Researcher: How does a minibinder grip a surface made largely of leucine and phenylalanine side chains, spread over helices, strands and loops? The target is a Streptacidiphilus protein annotated as polyketide cyclase / dehydrase and lipid transport.

Target: MLTKLLRLFSSGPNIEDLHDFYAKRGRLDEHAHVRATYRVRIDAPVDVVWGHLADIARWPDWSAGITDVQLPHGVAVDRPFHWRNGIHRIDSRIAVLAPEQEISWTGVCGGFLAKAVHRQLLVADGDGTWVTAEESMSGPLLPLYYSDAKLRDSLVSWMAELQRVAEAARSAAPRAHAAATQDQL

Starting binder: MSDSEEREELLEEAEELAERFLEEASEKLKKLQEAYDAYDENNMDDAGGSGDDEDDDEFLEEYEKEMEEFRKDFEETRKKFYKLVREAEEAAQ

Modeller: The binder lays two helices across that greasy surface. All structures and effects here are computed predictions, plausible but never measured.

Researcher: True or false: p.Glu15Lys with p.Phe21Met would boost affinity.

Modeller: False; predicted affinity stays level. Glu15 rests on target Met1 and Leu5, whereas lysine finds no steady partner. Methionine takes over Phe21's contact with target Phe9. Neither original side chain seems essential, but the starting design remains the current lead.

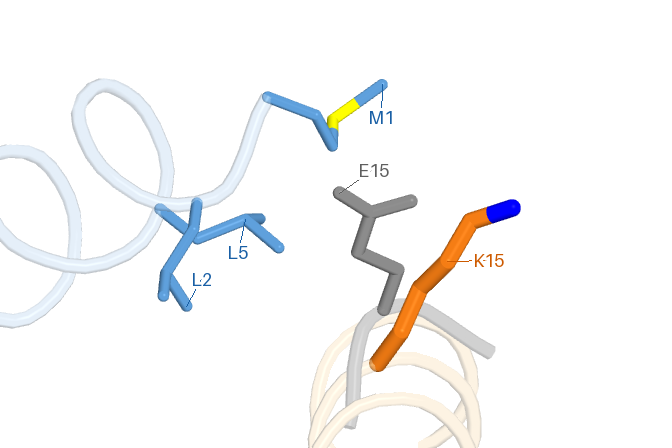
The p.Glu15Lys substitution near target Met1, Leu2 and Leu5, with the old side chain gray, the new one orange and target residues blue. The close-ups each come from a single predicted structure, whose polar contacts are dashed; only those that persist from model to model count as bonds in the text.

Researcher: Is p.Phe21Leu with p.Phe74Ala tolerated?

Modeller: No, predicted affinity is lost. Phe21 touches target Phe9, while Phe74 spans target Phe9, Pro140 and Leu141. The mutant has no reliable placement. Alanine probably leaves a hollow where the ring sat, though either substitution could contribute.

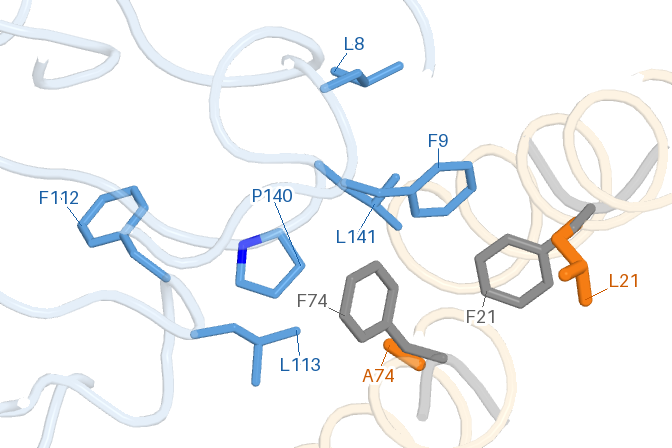
The p.Phe21Leu and p.Phe74Ala substitutions near target Phe9, Pro140 and Leu141.

Researcher: Could you help me understand how p.Phe81Trp affects recognition?

Modeller: Recognition is predicted to suffer. Phe81, on the binder's second helix, nestles among target Leu2, Leu5, Leu6 and Phe9. With tryptophan the binding arrangement becomes uncertain, suggesting that its larger ring does not fit.

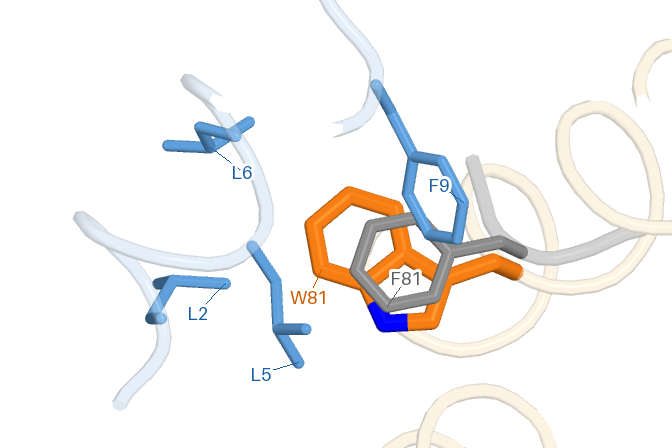
The p.Phe81Trp substitution among target Leu2, Leu5, Leu6 and Phe9.

Researcher: Up, down or flat: what does p.Leu22Glu with p.Phe81Leu do to binding?

Modeller: Flat, in the model. Leu81 keeps target Leu6 and Phe9 but lets go of Leu2 and Leu5. Glu22 keeps target Leu8 and trades Leu141 for Leu144. Binder Glu19 and Val85 pick up target Leu5 and Leu6, perhaps compensating. The current lead stands.

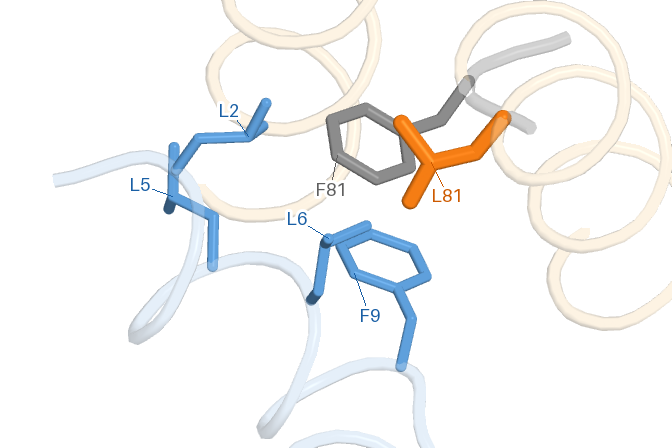
The p.Phe81Leu substitution beside target Leu6 and Phe9.

Researcher: True or false: p.Glu15Val with p.Ala18Leu would strengthen binding.

Modeller: False; computed affinity goes down. Ala18, on the first helix, sits against target Leu5 and Phe9, near Glu15's contacts. No dependable complex emerges. Leucine may crowd a gap suited to a methyl group, but valine could share responsibility.

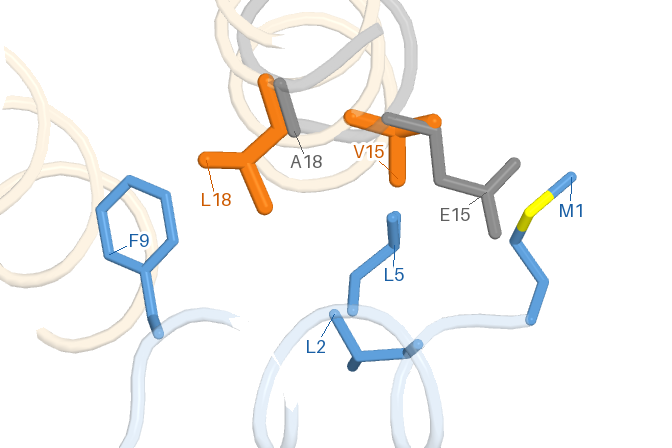
The p.Glu15Val and p.Ala18Leu substitutions near target Met1, Leu5 and Phe9.

Researcher: Does affinity survive p.Ala18Met with p.Arg71Lys?

Modeller: No, it is expected to fall. The placement is unclear, so I cannot trace the new contacts. Even flexible methionine may be too big against target Leu5 and Phe9, although Arg71's contact with target Phe112 is also at stake.

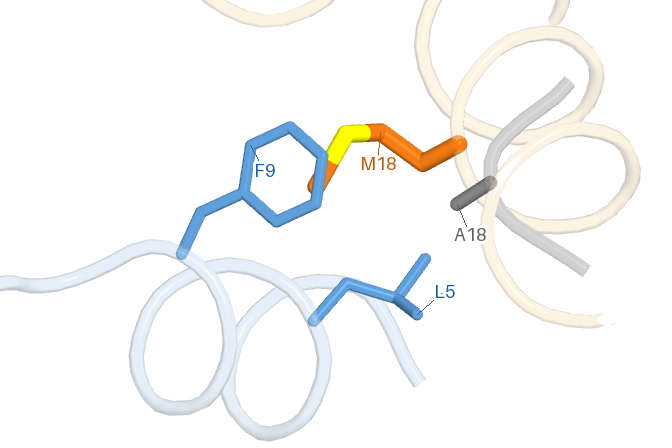
The p.Ala18Met substitution beside target Leu5 and Phe9.

Researcher: I wonder what p.Arg78Tyr does to recognition.

Modeller: The prediction is poorer recognition. Arg78 both leans on target Phe9 and hydrogen-bonds to its backbone. The mutant has no convincing fit, probably because a rigid tyrosine cannot reproduce that reach and bonding geometry.

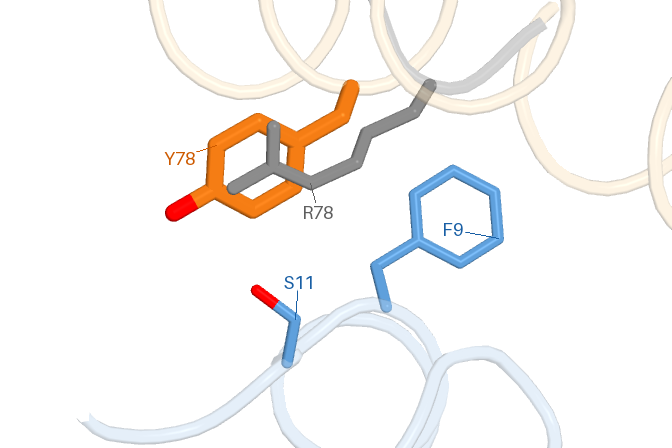
The p.Arg78Tyr substitution near target Phe9 and Ser11.

Researcher: Up, down or flat for p.Glu15Met with p.Phe74Ala?

Modeller: Down, as modelled, with no trustworthy arrangement. Both mutants carrying Ala74 fare worse, which points toward the lost ring against target Phe9, Pro140 and Leu141, though neither isolates it.

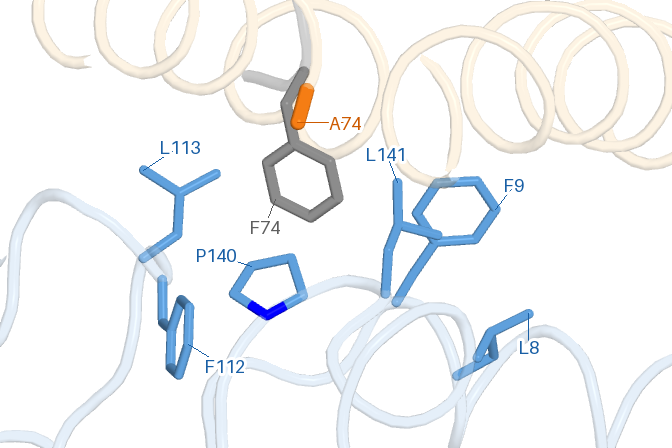
The p.Phe74Ala substitution near target Phe9, Pro140 and Leu141.

Researcher: True or false: p.Arg78Phe would raise affinity.

Modeller: False; predicted affinity drops, and the binder's position is again unresolved. Phenylalanine's side chain cannot donate Arg78's hydrogen bond to the backbone of target Phe9. Even a greasy site can apparently depend on a polar anchor.

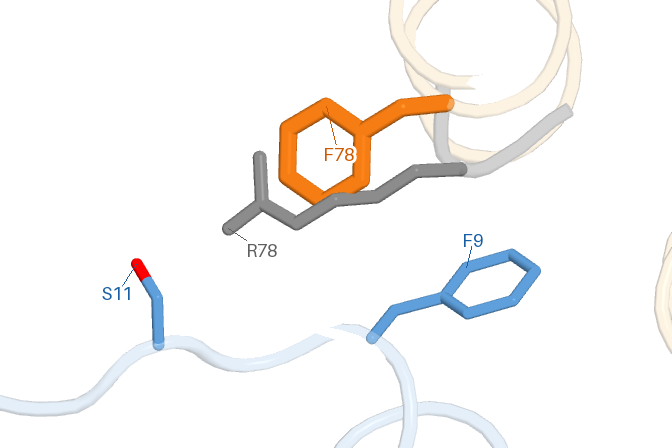
The p.Arg78Phe substitution near target Phe9 and Ser11.

Researcher: Is p.Met67Leu with p.Glu75Val tolerated?

Modeller: Yes, and predicted affinity even improves. Met67 touches target Leu113, while leucine also reaches Phe112. Binder Arg78 gains a hydrogen bond to target Ser11. Position 75 makes no lasting contact either way, so better packing at 67 is a plausible but unisolated cause. This mutant becomes the current lead.

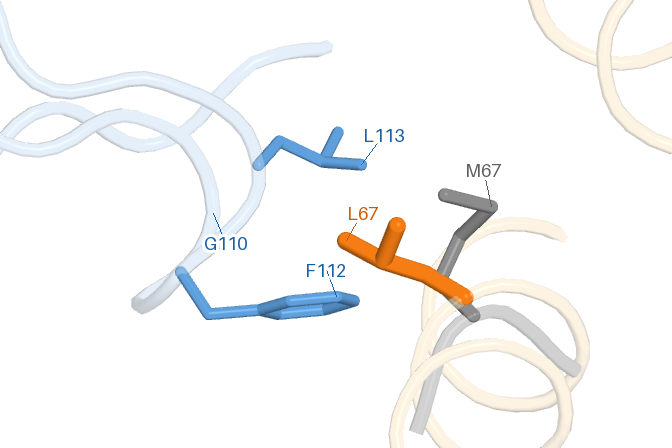
The p.Met67Leu substitution beside target Phe112 and Leu113.

Researcher: How do p.Ala18Lys and p.Asp45Met affect recognition?

Modeller: It suffers badly in the prediction, leaving no credible complex. Asp45 has no steady target partner, so suspicion falls on lysine, which would push bulk and charge against target Leu5 and Phe9.

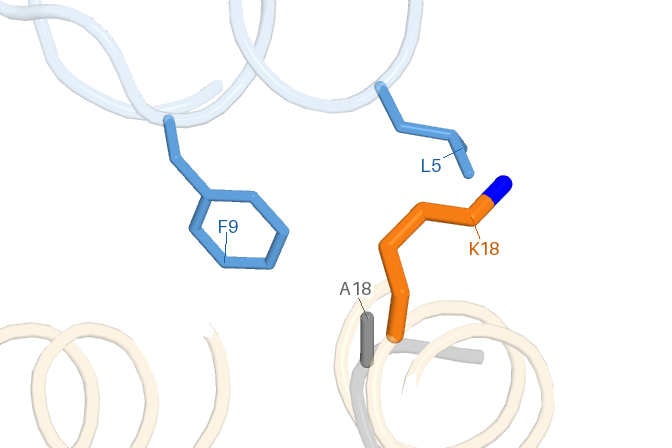
The p.Ala18Lys substitution beside target Leu5 and Phe9.

Researcher: Up, down or flat for p.Tyr36Met with p.Leu60Asn?

Modeller: The forecast is flat. Both original residues lie against target Ile87. Met36 keeps that contact and adds target His88, while Asn60 only grazes target Arg84. Gain and loss may cancel, and neither substitution is kept.

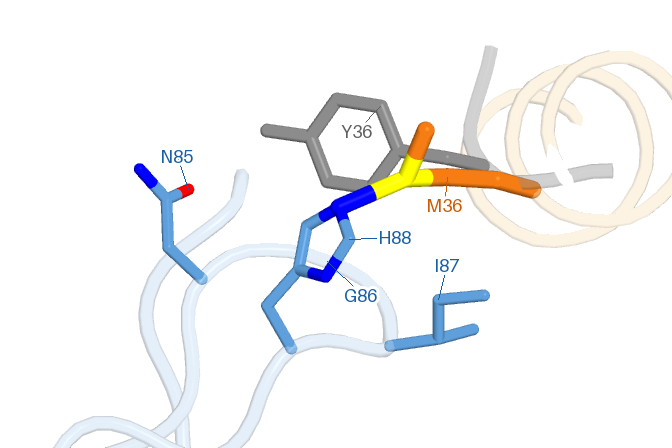
The p.Tyr36Met substitution near target Ile87 and His88.

Researcher: True or false: p.Arg71Ile would boost affinity.

Modeller: True, computed affinity goes up. Arginine lies on target Phe112, whereas isoleucine settles on Leu113, plausibly a better match for an uncharged, branched side chain. Contacts shift elsewhere too: binder Leu22 moves from target Leu141 to Phe9, and binder Leu29 gains target Leu144. The current lead now includes Ile71.

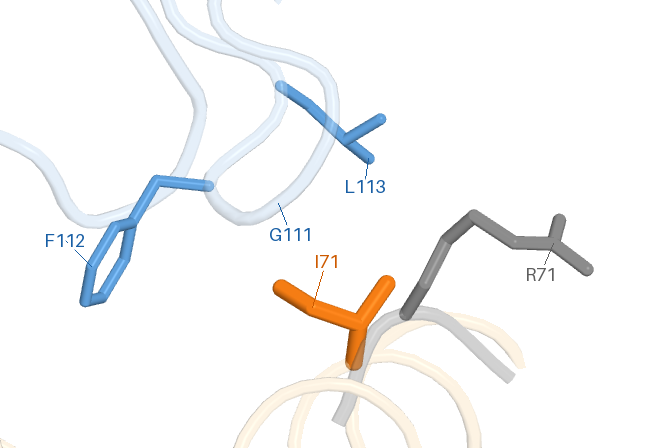
The p.Arg71Ile substitution near target Phe112 and Leu113.

Researcher: Is p.Ala18Asp with p.Phe81Val tolerated?

Modeller: No, the predicted loss is large. Both positions leave the target's N-terminal helix as the binder adopts a different pose, with Asp18 against target Ile87 and Val81 just brushing it. Burying a charge and shrinking a hydrophobic side chain could each undermine the original fit.

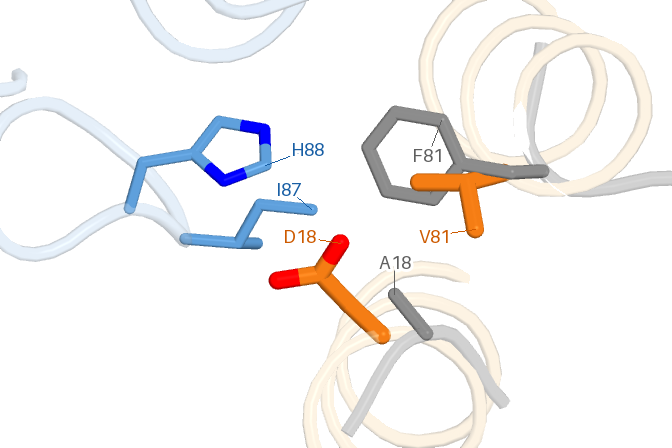
The p.Ala18Asp and p.Phe81Val substitutions near target Ile87 and His88, with the old binder laid onto the new pose.

Researcher: Can you explain the effect of p.Ser26Arg with p.Phe59Leu on recognition?

Modeller: Recognition is predicted to improve. Serine scarcely reaches target Leu144, while arginine packs against it, presumably through its long hydrocarbon stem. Leu59 gives up Phe59's faint contact with target Ile87. Binder Tyr36 gains target Phe112, and binder Tyr63 loses target Ile87. The credit cannot be divided, and both substitutions join the current lead.

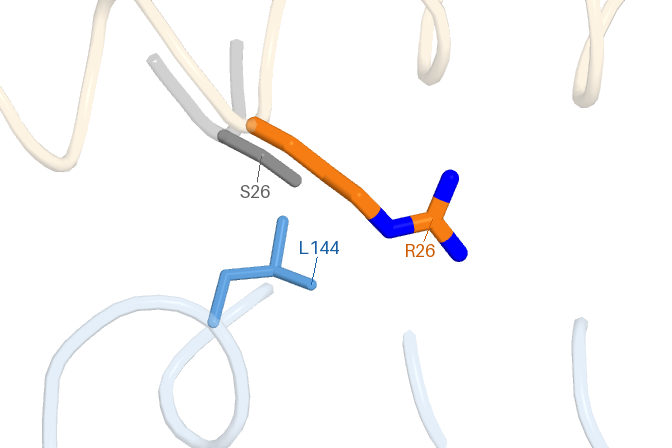
The p.Ser26Arg substitution beside target Leu144.

Researcher: Up, down or flat for p.Arg78Met with p.Phe81Ile?

Modeller: Sharply down, by prediction, with no settled placement. Methionine cannot replace Arg78's hydrogen bonds to target Phe9 and Ser11, and isoleucine may fill Phe81's niche poorly.

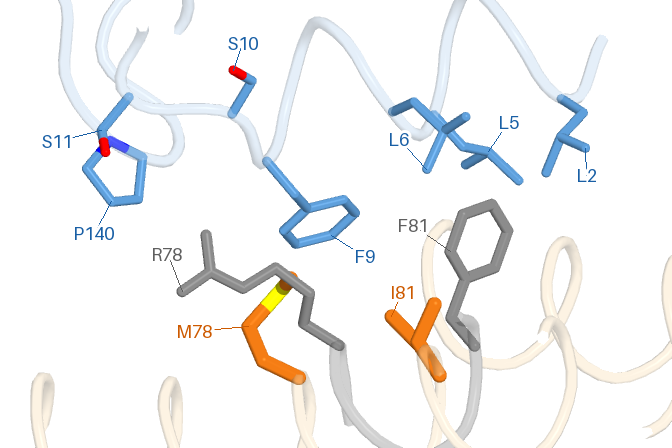
The p.Arg78Met and p.Phe81Ile substitutions near target Leu5, Leu6, Phe9 and Ser11.

Researcher: True or false: p.Leu60Ile would strengthen binding.

Modeller: False; modelled affinity goes down. Both isomers touch target Ile87, so that contact does not explain it. Binder Tyr39 and Tyr63 gain contacts around target Ile87, but binder Tyr36 and Leu67 lose target Phe112. The different branching may tilt the binder away from that loop.

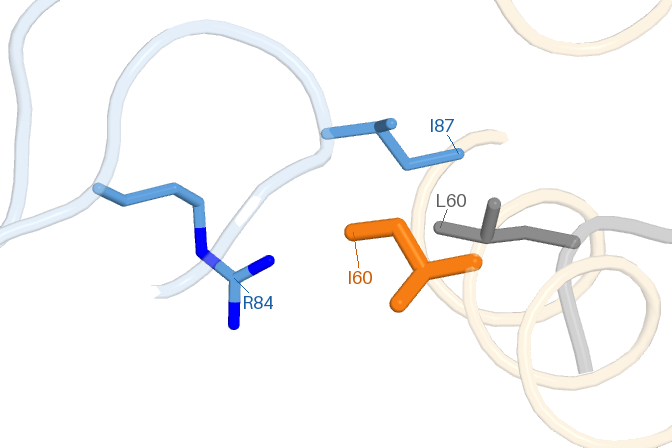
The p.Leu60Ile substitution near target Arg84 and Ile87.

Researcher: Is p.Phe70Asp with p.Phe74Tyr tolerated?

Modeller: No, expected affinity falls steeply, and no reliable pose remains. Both phenylalanines cover target Leu141, with Phe74 also meeting Phe9 and Pro140. A carboxylate and a hydroxyl would probably be costly to bury there, though their effects are not separated.

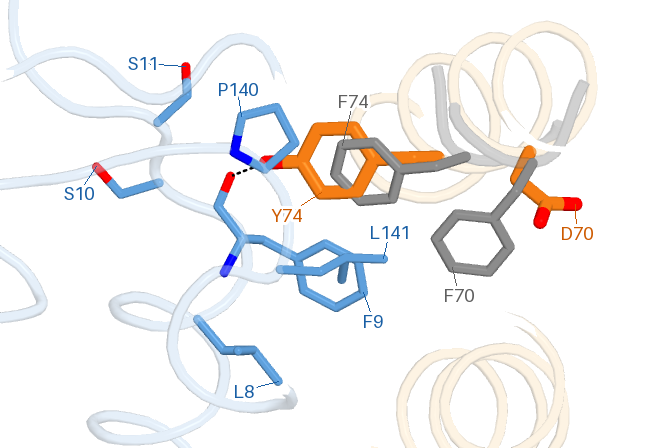
The p.Phe70Asp and p.Phe74Tyr substitutions near target Phe9, Pro140 and Leu141.

Researcher: Which design comes out best overall?

Modeller: The one carrying p.Ser26Arg, p.Phe59Leu, p.Met67Leu, p.Arg71Ile and p.Glu75Val. It is predicted to bind far better than the start, with a confidently modelled interface.

Final binder: MSDSEEREELLEEAEELAERFLEEAREKLKKLQEAYDAYDENNMDDAGGSGDDEDDDELLEEYEKELEEFIKDFVETRKKFYKLVREAEEAAQ

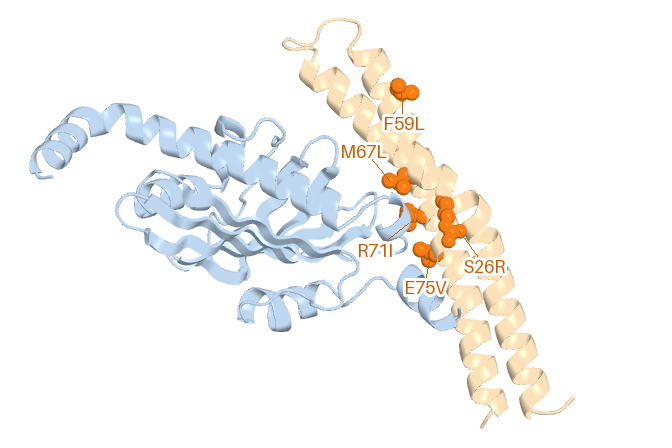
The final complex, with the target pale blue, the binder pale orange and side chains that differ from the start as orange spheres.

Researcher: What does this target want from a binder?

Modeller: Against the target's N-terminal helix, the predictions favor small Ala18, hydrogen-bonding Arg78 and hydrophobic Phe81, where leucine is tolerated in one pairing. They favor Phe70 and Phe74 over target Leu141, aliphatic Leu67 and Ile71 at target Phe112 and Leu113, Leu60 at target Ile87, and the reach of Arg26 toward target Leu144.

They disfavor aromatics at binder position 78, tryptophan at 81 and isoleucine at 60. On the weaker evidence of paired substitutions, they also disfavor bulk or charge at 18, valine or isoleucine at 81, and shrinking or adding polarity to the rings at 70 and 74.